Side-chain substitutions in a minibinder against a Bacteroidota thiamine-binding protein domain

The starting design was a helical minibinder of 64 residues that lay across the strands and an adjoining helix of its target, a thiamine-binding protein domain-containing protein from Bacteroidota. All structures and outcomes described here were computed, and none was measured.

Target sequence: MDKTVNIALQILPSSHSVHPYALVDKAIEVIAASGLRYKVTPFETVMEGSYDKIMEVIKQAQEACYEAGAESLMTYVKIQTSRENVSIEDKMEKYE

Starting design: SAEAFIKRIARRLEEIEKEYPDNPFIQSFVAIINHWLEKAKKDPSLLEYLSEEEVEEEVRQRAQ

Modelled complex:
């Protein structure tokens, strides 16, 4: 049984034709359609799920940015794993 | 207050924009956070997890 991990994604798109925030909205639309649990913050979108599923969704989000007019992307990921499942709720609570 | 916090962040973002005029990813970051701030004027709950310290750390890391 695959462990649930927590991955935070930040995409910083560059484009001469499309505002960066519009491109980020396209990436968030992909995440929202994926069925993953997620939470959007000002700096990143936190996703909960299997590692392979989340990485597939990240690739799709990057592709959507390019399709919408991005010319380049800087993509940052932060991966939180543990011997136990890591949920969005666990990330928002302090470790005991 | 939320209004004062938004104004303080926006002012700092304006400074950052001018400090890194040739860094497209810092420019992208500034644009994204400014857009978030505009939404937060209408919905202050969107300020959750936004902090001046995180803005500075993000810029510092992208400037390297």
């Amino acid at each position: 049984m695959d462990k649930t991990v927590n991955i935070a994604l930040q995409i910083l798109p560059s484009s001469h034709s499309v505002h960066p925030y519009a491109l980020v909205d396209k990436a968030i639309e992909v995440i929202a359609a994926s069925g993953l649990r997620y939470k959007v913050t000002p700096f990143e979108t936190v996703m909960e799920g299997s590692y392979d599923k989340i990485m597939e969704v990240i690739k799709q989000a990057q592709e959507a940015c390019y399709e919408a007019g991005a010319e380049s992307l800087m993509t940052y990921v932060k991966i939180q794993t543990s011997r136990e499942n890591v949920s969005i709720e666990d990330k928002m609570e302090k470790y005991e | 207050s939320a209004e004062a916090f938004i104004k303080r962040i926006a002012r700092r973002l304006e400074e950052i924009e001018k400090e890194y005029p040739d860094n497209p990813f810092i420019q992208s970051f500034v644009a994204i956070i400014n857009h978030w701030l505009e939404k937060a004027k209408k919905d202050p709950s969107l300020l959750e997890y936004l902090s001046e310290e995180e803005v500075e750390e993000e810029v510092r890391q992208r400037a390297q």

On the binder's second helix, F25, S28 and F29 gathered around target L12, while A31, I32 and H35 faced the target helix bearing P20, Y21 and V24. Binder I33 and W36, with loop residues Y49 and L50, covered the target stretch from K39 to F43. The third helix placed E54, V55 and E58 against target F43, and R62 against target Y76. Each variant was built on, and compared with, the best binder so far, termed the working design.

The first variant combined I to L at position 32 with L to Y at position 50, and the model judged it far less likely to bind. L32 still met target P20, Y21 and V24, and Y50 added hydrogen bonds to target T41 and E44. However, binder S28, I33 and W36 lost contact with target L12, P42 and V40, respectively. The second helix may have been unseated, though neither substitution could be blamed individually.

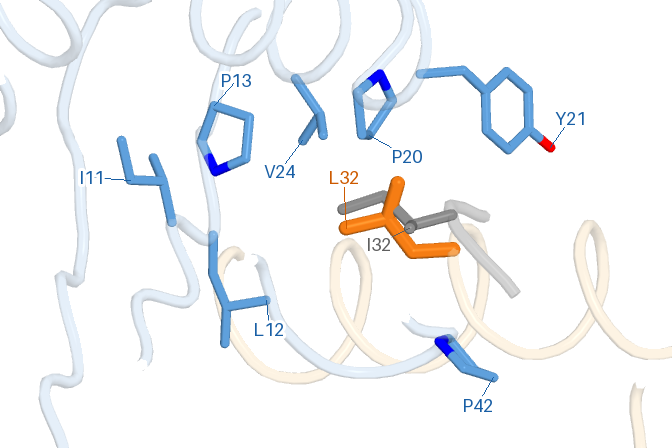
I to L at position 32, with the old side chain in gray, the new one in orange and target residues, including P20, Y21 and V24, in blue. The close-ups each come from a single predicted structure, whose polar contacts are dashed; a bond that most other predictions lack is treated as absent in the text.

Substituting F to Y at position 25 made binding more likely in the model. The ring stayed against target L12, L73 and M74, and its new hydroxyl formed a hydrogen bond with target S72. Reaching a polar neighbour without giving up nonpolar packing plausibly helped in this background. The variant became the working design.

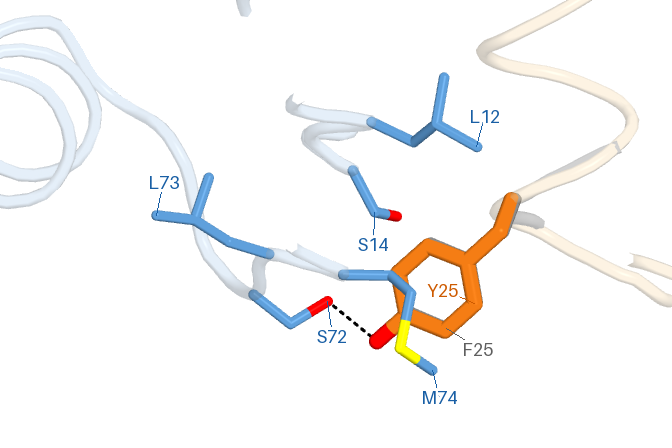
F to Y at position 25, beside target L12, S72, L73 and M74.

H to R at position 35, E to R at position 54 and E to D at position 58 together raised the predicted likelihood of binding. R35 kept the contact with target Y21, hydrogen-bonded to its backbone and formed a salt bridge with target D25. R54 remained on target F43 and paired with E44, despite lying near the target's positive K78. The shorter D58 left target F43 but still bonded to Q10. Better pairing with the target's acidic residues was a reasonable explanation for the joint gain, and all three substitutions were carried forward.

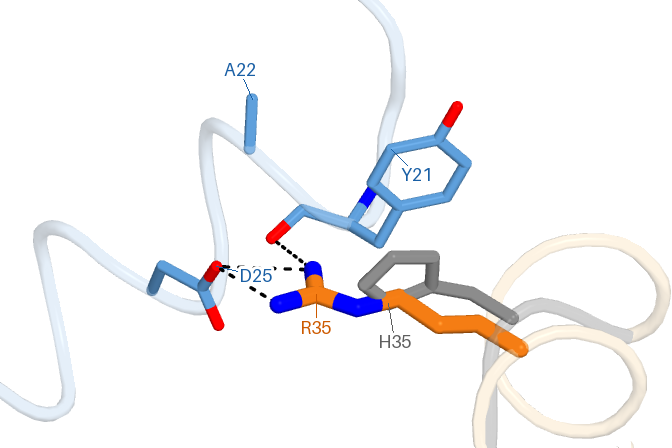
H to R at position 35, beside target Y21, A22 and D25.

With S to P at position 51 and R to M at position 62, the binder was less likely to bind, by the model. Loop position 51 only grazed target F43 as either residue. M62 preserved packing against target L12 and Y76 but lacked the arginine's hydrogen bond to Q10. That loss, the flexibility of methionine or the constraint of proline on the loop could each have contributed.

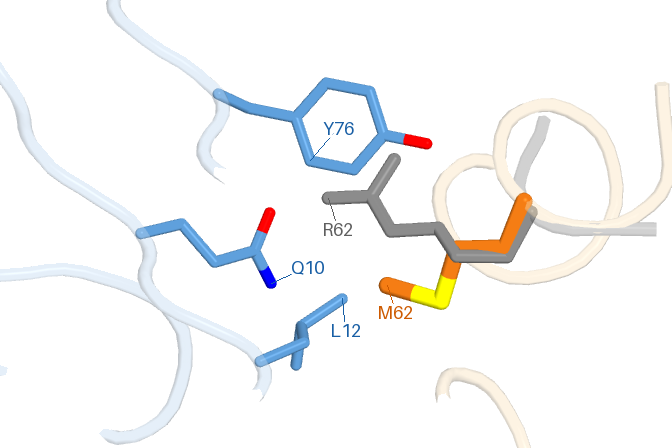
R to M at position 62, near target Q10, L12 and Y76.

R to I at position 35, paired with S to L at position 51, left predicted binding far less likely. The model could not place this binder reliably, so its new contacts were unknown. Isoleucine could not have supplied the salt bridge from R35 to target D25, but that alone need not explain so large a decline, particularly with the loop also altered.

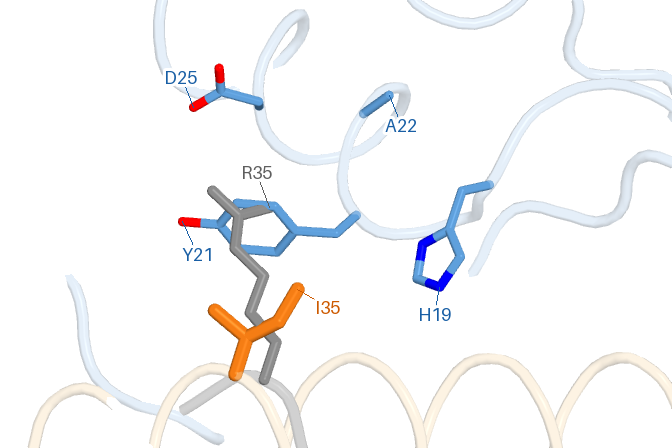
R to I at position 35, with target H19, Y21, A22 and D25.

The variant carrying I to L at position 33 and R to I at position 62 was modelled as more likely to bind. L33 occupied the same site on target P42 and F43. I62 gave up the hydrogen bond to target Q10 while staying against L12 and Y76, a largely nonpolar patch that plausibly suited it. Binder Q61 also settled against target Y76, and binder Y25 against target S72. Improved packing may have accounted for the gain, and both substitutions entered the working design.

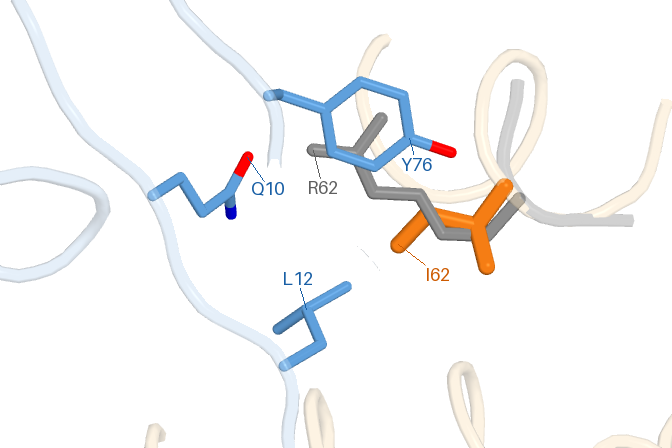
R to I at position 62, near target Q10, L12 and Y76.

Combining I to N at position 32, L to V at position 50 and I to H at position 62 sharply lowered the modelled chance of binding. Where I32 had rested on target P20, Y21 and V24, the polar N32 made only glancing contact. The smaller V50 retained target P42 but lost F43, and binder F29 and A31 parted from target L12 and P20, respectively. A new hydrogen bond from H62 to target Y76 apparently could not offset the lost hydrophobic packing.

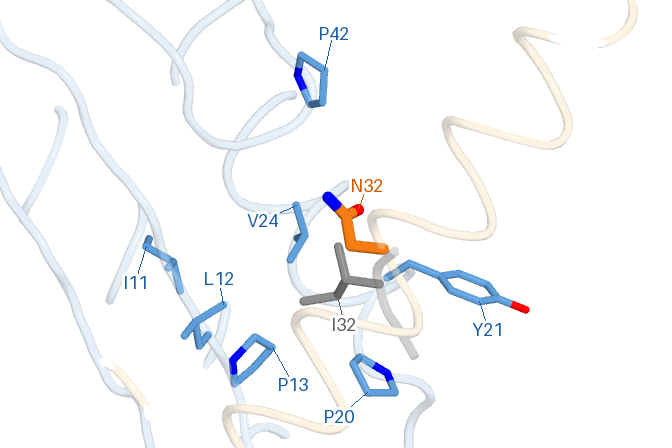
I to N at position 32, among target P20, Y21, V24 and P42.

V to K at position 55 and I to A at position 62 gave a variant far less likely to bind in the model. No dependable arrangement of the complex emerged. Previously, V55 had lain on target F43 and I62 on target L12 and Y76, so the pair probably put a charge at one nonpolar site while removing bulk from another.

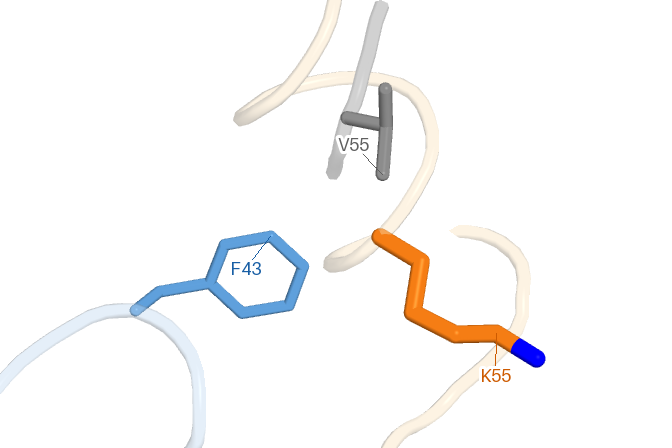
V to K at position 55 beside target F43, with the variant laid onto the earlier design's pose.

After P to N at position 24, the predicted likelihood of binding was about the same. Both residues merely brushed target S14, suggesting that this position on the second helix contributed little directly. The working design kept its proline.

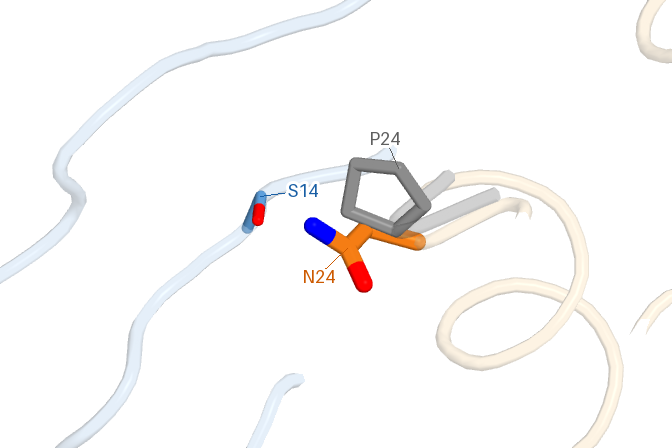
P to N at position 24, next to target S14.

The substitution R to L at position 54 made the design less likely to bind, by the model. Leucine maintained contact with target F43 and reached Y95, but the salt bridge to target E44 was gone. Because nothing else was substituted, this suggested that the charge pair was worth more than extra nonpolar contact and relief from the like charge of target K78.

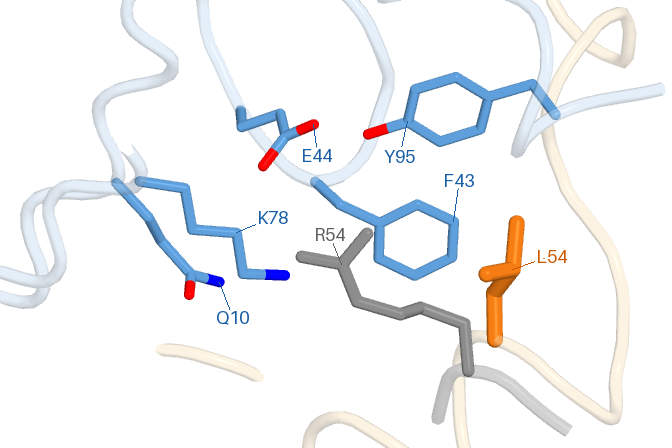
R to L at position 54, with target F43, E44, K78 and Y95.

Y to F at position 25 left the modelled prospect of binding essentially unchanged. Phenylalanine lost the hydrogen bond to target S72, yet still packed against L12, S72, L73 and M74 and also touched S14. The earlier advantage of tyrosine therefore seemed to depend on the surrounding sequence, with the aromatic ring sufficient here. Y25 was retained.

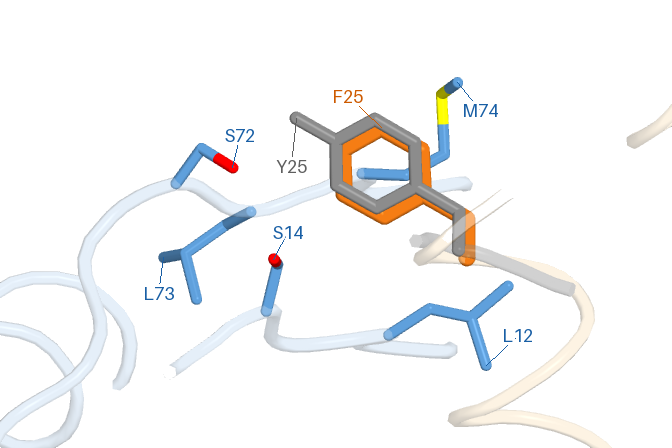
Y to F at position 25, beside target L12, S14, S72, L73 and M74.

When L to M at position 33 accompanied E to A at position 48, predicted binding became less likely. M33 met target P42 and F43 as leucine had, while A48 lost a marginal contact with P42. Binder L50 also came away from target F43, which hinted that the pair had disturbed the packing around that ring.

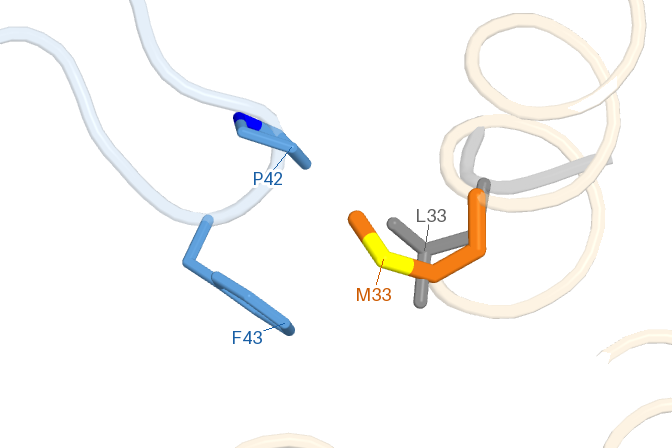
L to M at position 33, beside target P42 and F43.

A variant with A to M at position 31, R to H at position 35 and D to Q at position 58 was, by the model, about as likely to bind as the working design. M31 added target H19 to its contact with P20, and Q58 reached target F43 while still bonding to Q10. Conversely, H35 stayed on target Y21 without the salt bridge to D25, binder F29 lost target L12, and binder L33 lost target P42 and F43. Gains and losses may have cancelled, and the variant was not adopted.

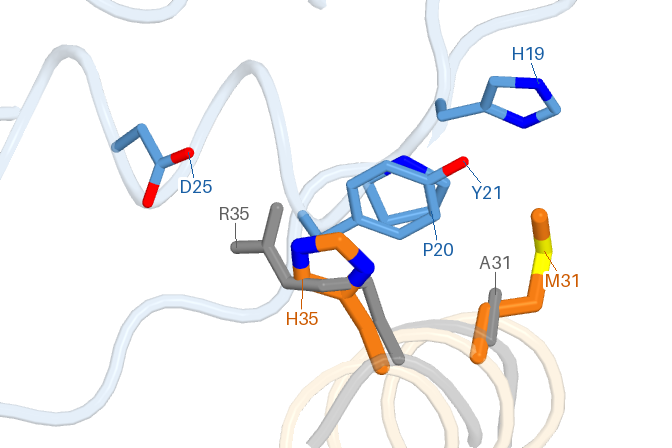
A to M at position 31 and R to H at position 35, with target H19, P20, Y21 and D25.

Introducing S to F at position 28 and L to F at position 33 made binding far less likely in the prediction. F28 lay against target L12, P13 and P20 but could not reproduce serine's hydrogen bond to the P13 backbone. F33 remained on target P42 and F43, while binder F29 lost target L12 and binder L50 lost target F43. The two large rings probably crowded their neighbours out of position.

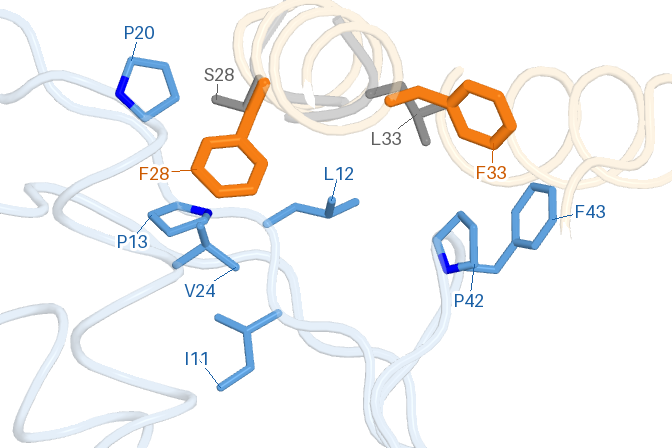
S to F at position 28 and L to F at position 33, among target L12, P13, P20, P42 and F43.

Y to F at position 25, R to E at position 54 and Q to R at position 61 jointly reduced the computed likelihood of binding. F25 again lacked the hydrogen bond to target S72, whereas R61 gained one to target Q10. E54 replaced the salt bridge to target E44 with two neighbouring negative charges. This reversal was the most plausible cause, since F25 alone had been tolerated and removing R54 had already proved costly.

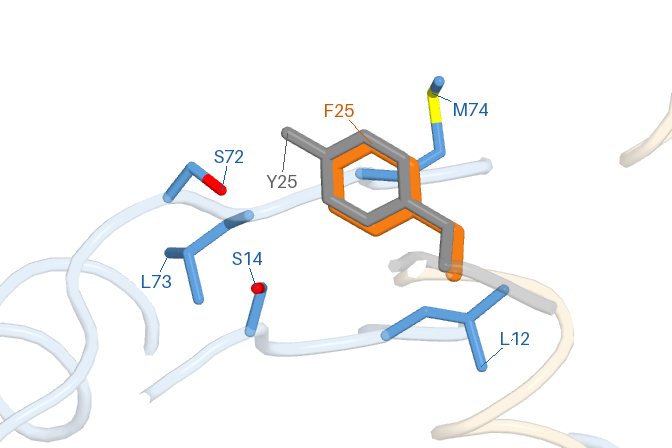
Y to F at position 25, with target L12, S14, S72, L73 and M74.

The model rated the combination of L to I at position 46, L to V at position 50 and D to P at position 58 as far less likely to bind. The loop contacts changed little, as I46 still skimmed target P42 and V50 met both P42 and F43. P58, however, lost the hydrogen bond to target Q10, and binder Q61 and L33 left target Y76 and P42, respectively. Proline lacks the backbone hydrogen-bond donor that a helix uses and may have distorted the third helix.

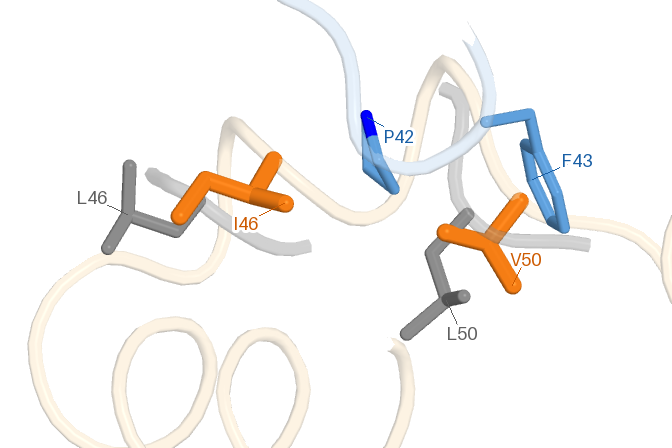
L to V at position 50 and L to I at position 46, near target P42 and F43.

L to G at position 33 yielded a binder less likely to bind, according to the model. With no side chain, this position no longer held target P42 and F43, and binder L50 lost F43 as well. A new hydrogen bond between binder Y49 and target K39 evidently did not compensate. Glycine probably left a gap in the interface and may also have loosened the second helix.

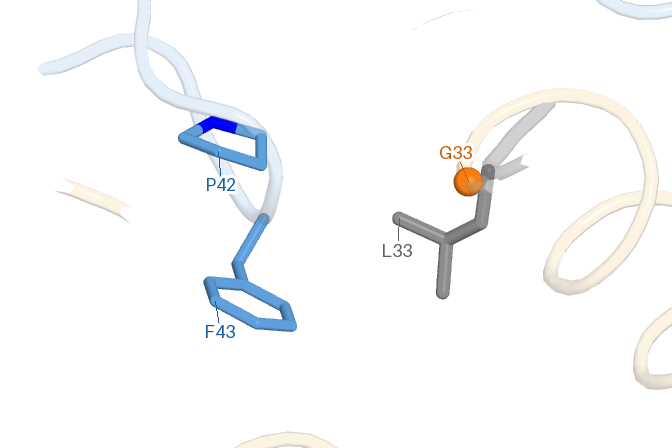
L to G at position 33, beside target P42 and F43.

The best design overall differed from the start in carrying Y25, L33, R35, R54, D58 and I62. By the model, it was far more likely to bind than the starting design, and its interface was predicted with confidence.

Final design: SAEAFIKRIARRLEEIEKEYPDNPYIQSFVAILNRWLEKAKKDPSLLEYLSEERVEEDVRQIAQ

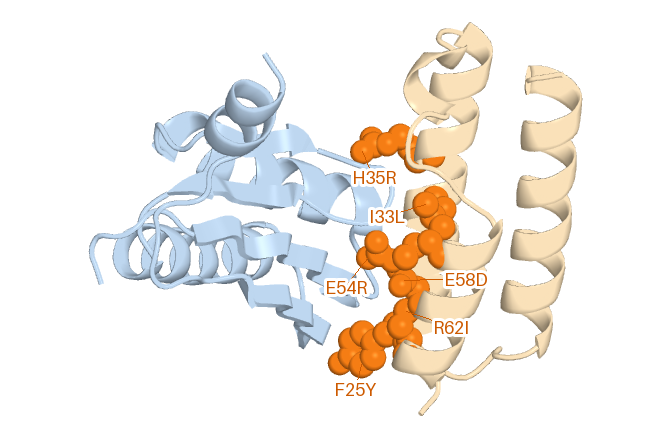
The final complex, with the target in pale blue, the binder in pale orange and the side chains that differ from the start as orange spheres.

Against this target, the predictions favored closely fitted nonpolar side chains over three patches. Target P42 and F43 were covered by binder F29, L33, W36, L50 and V55, with leucine at position 33 in the best design. The target helix at P20, Y21 and V24 received binder I32, and both variants that replaced it fared far worse, although both also replaced L50. The strand surface around target L12, M74 and Y76 suited an aromatic ring, Y or F, at position 25 and a branched hydrophobic residue at position 62.

Around these patches, the predictions favored complementary polar groups, most clearly binder R54 opposite target E44. Binder R35 opposite target D25 was compatible but replaceable in at least one combination. A small serine at position 28 bonded to the target backbone, and D or Q at position 58 reached target Q10. The changes to avoid, inferred mostly from combined substitutions, were polar or charged residues at positions 32 and 55, bulky rings at positions 28 and 33, loss of bulk at positions 33, 50 and 62, an acidic residue facing target E44, and proline within the third helix.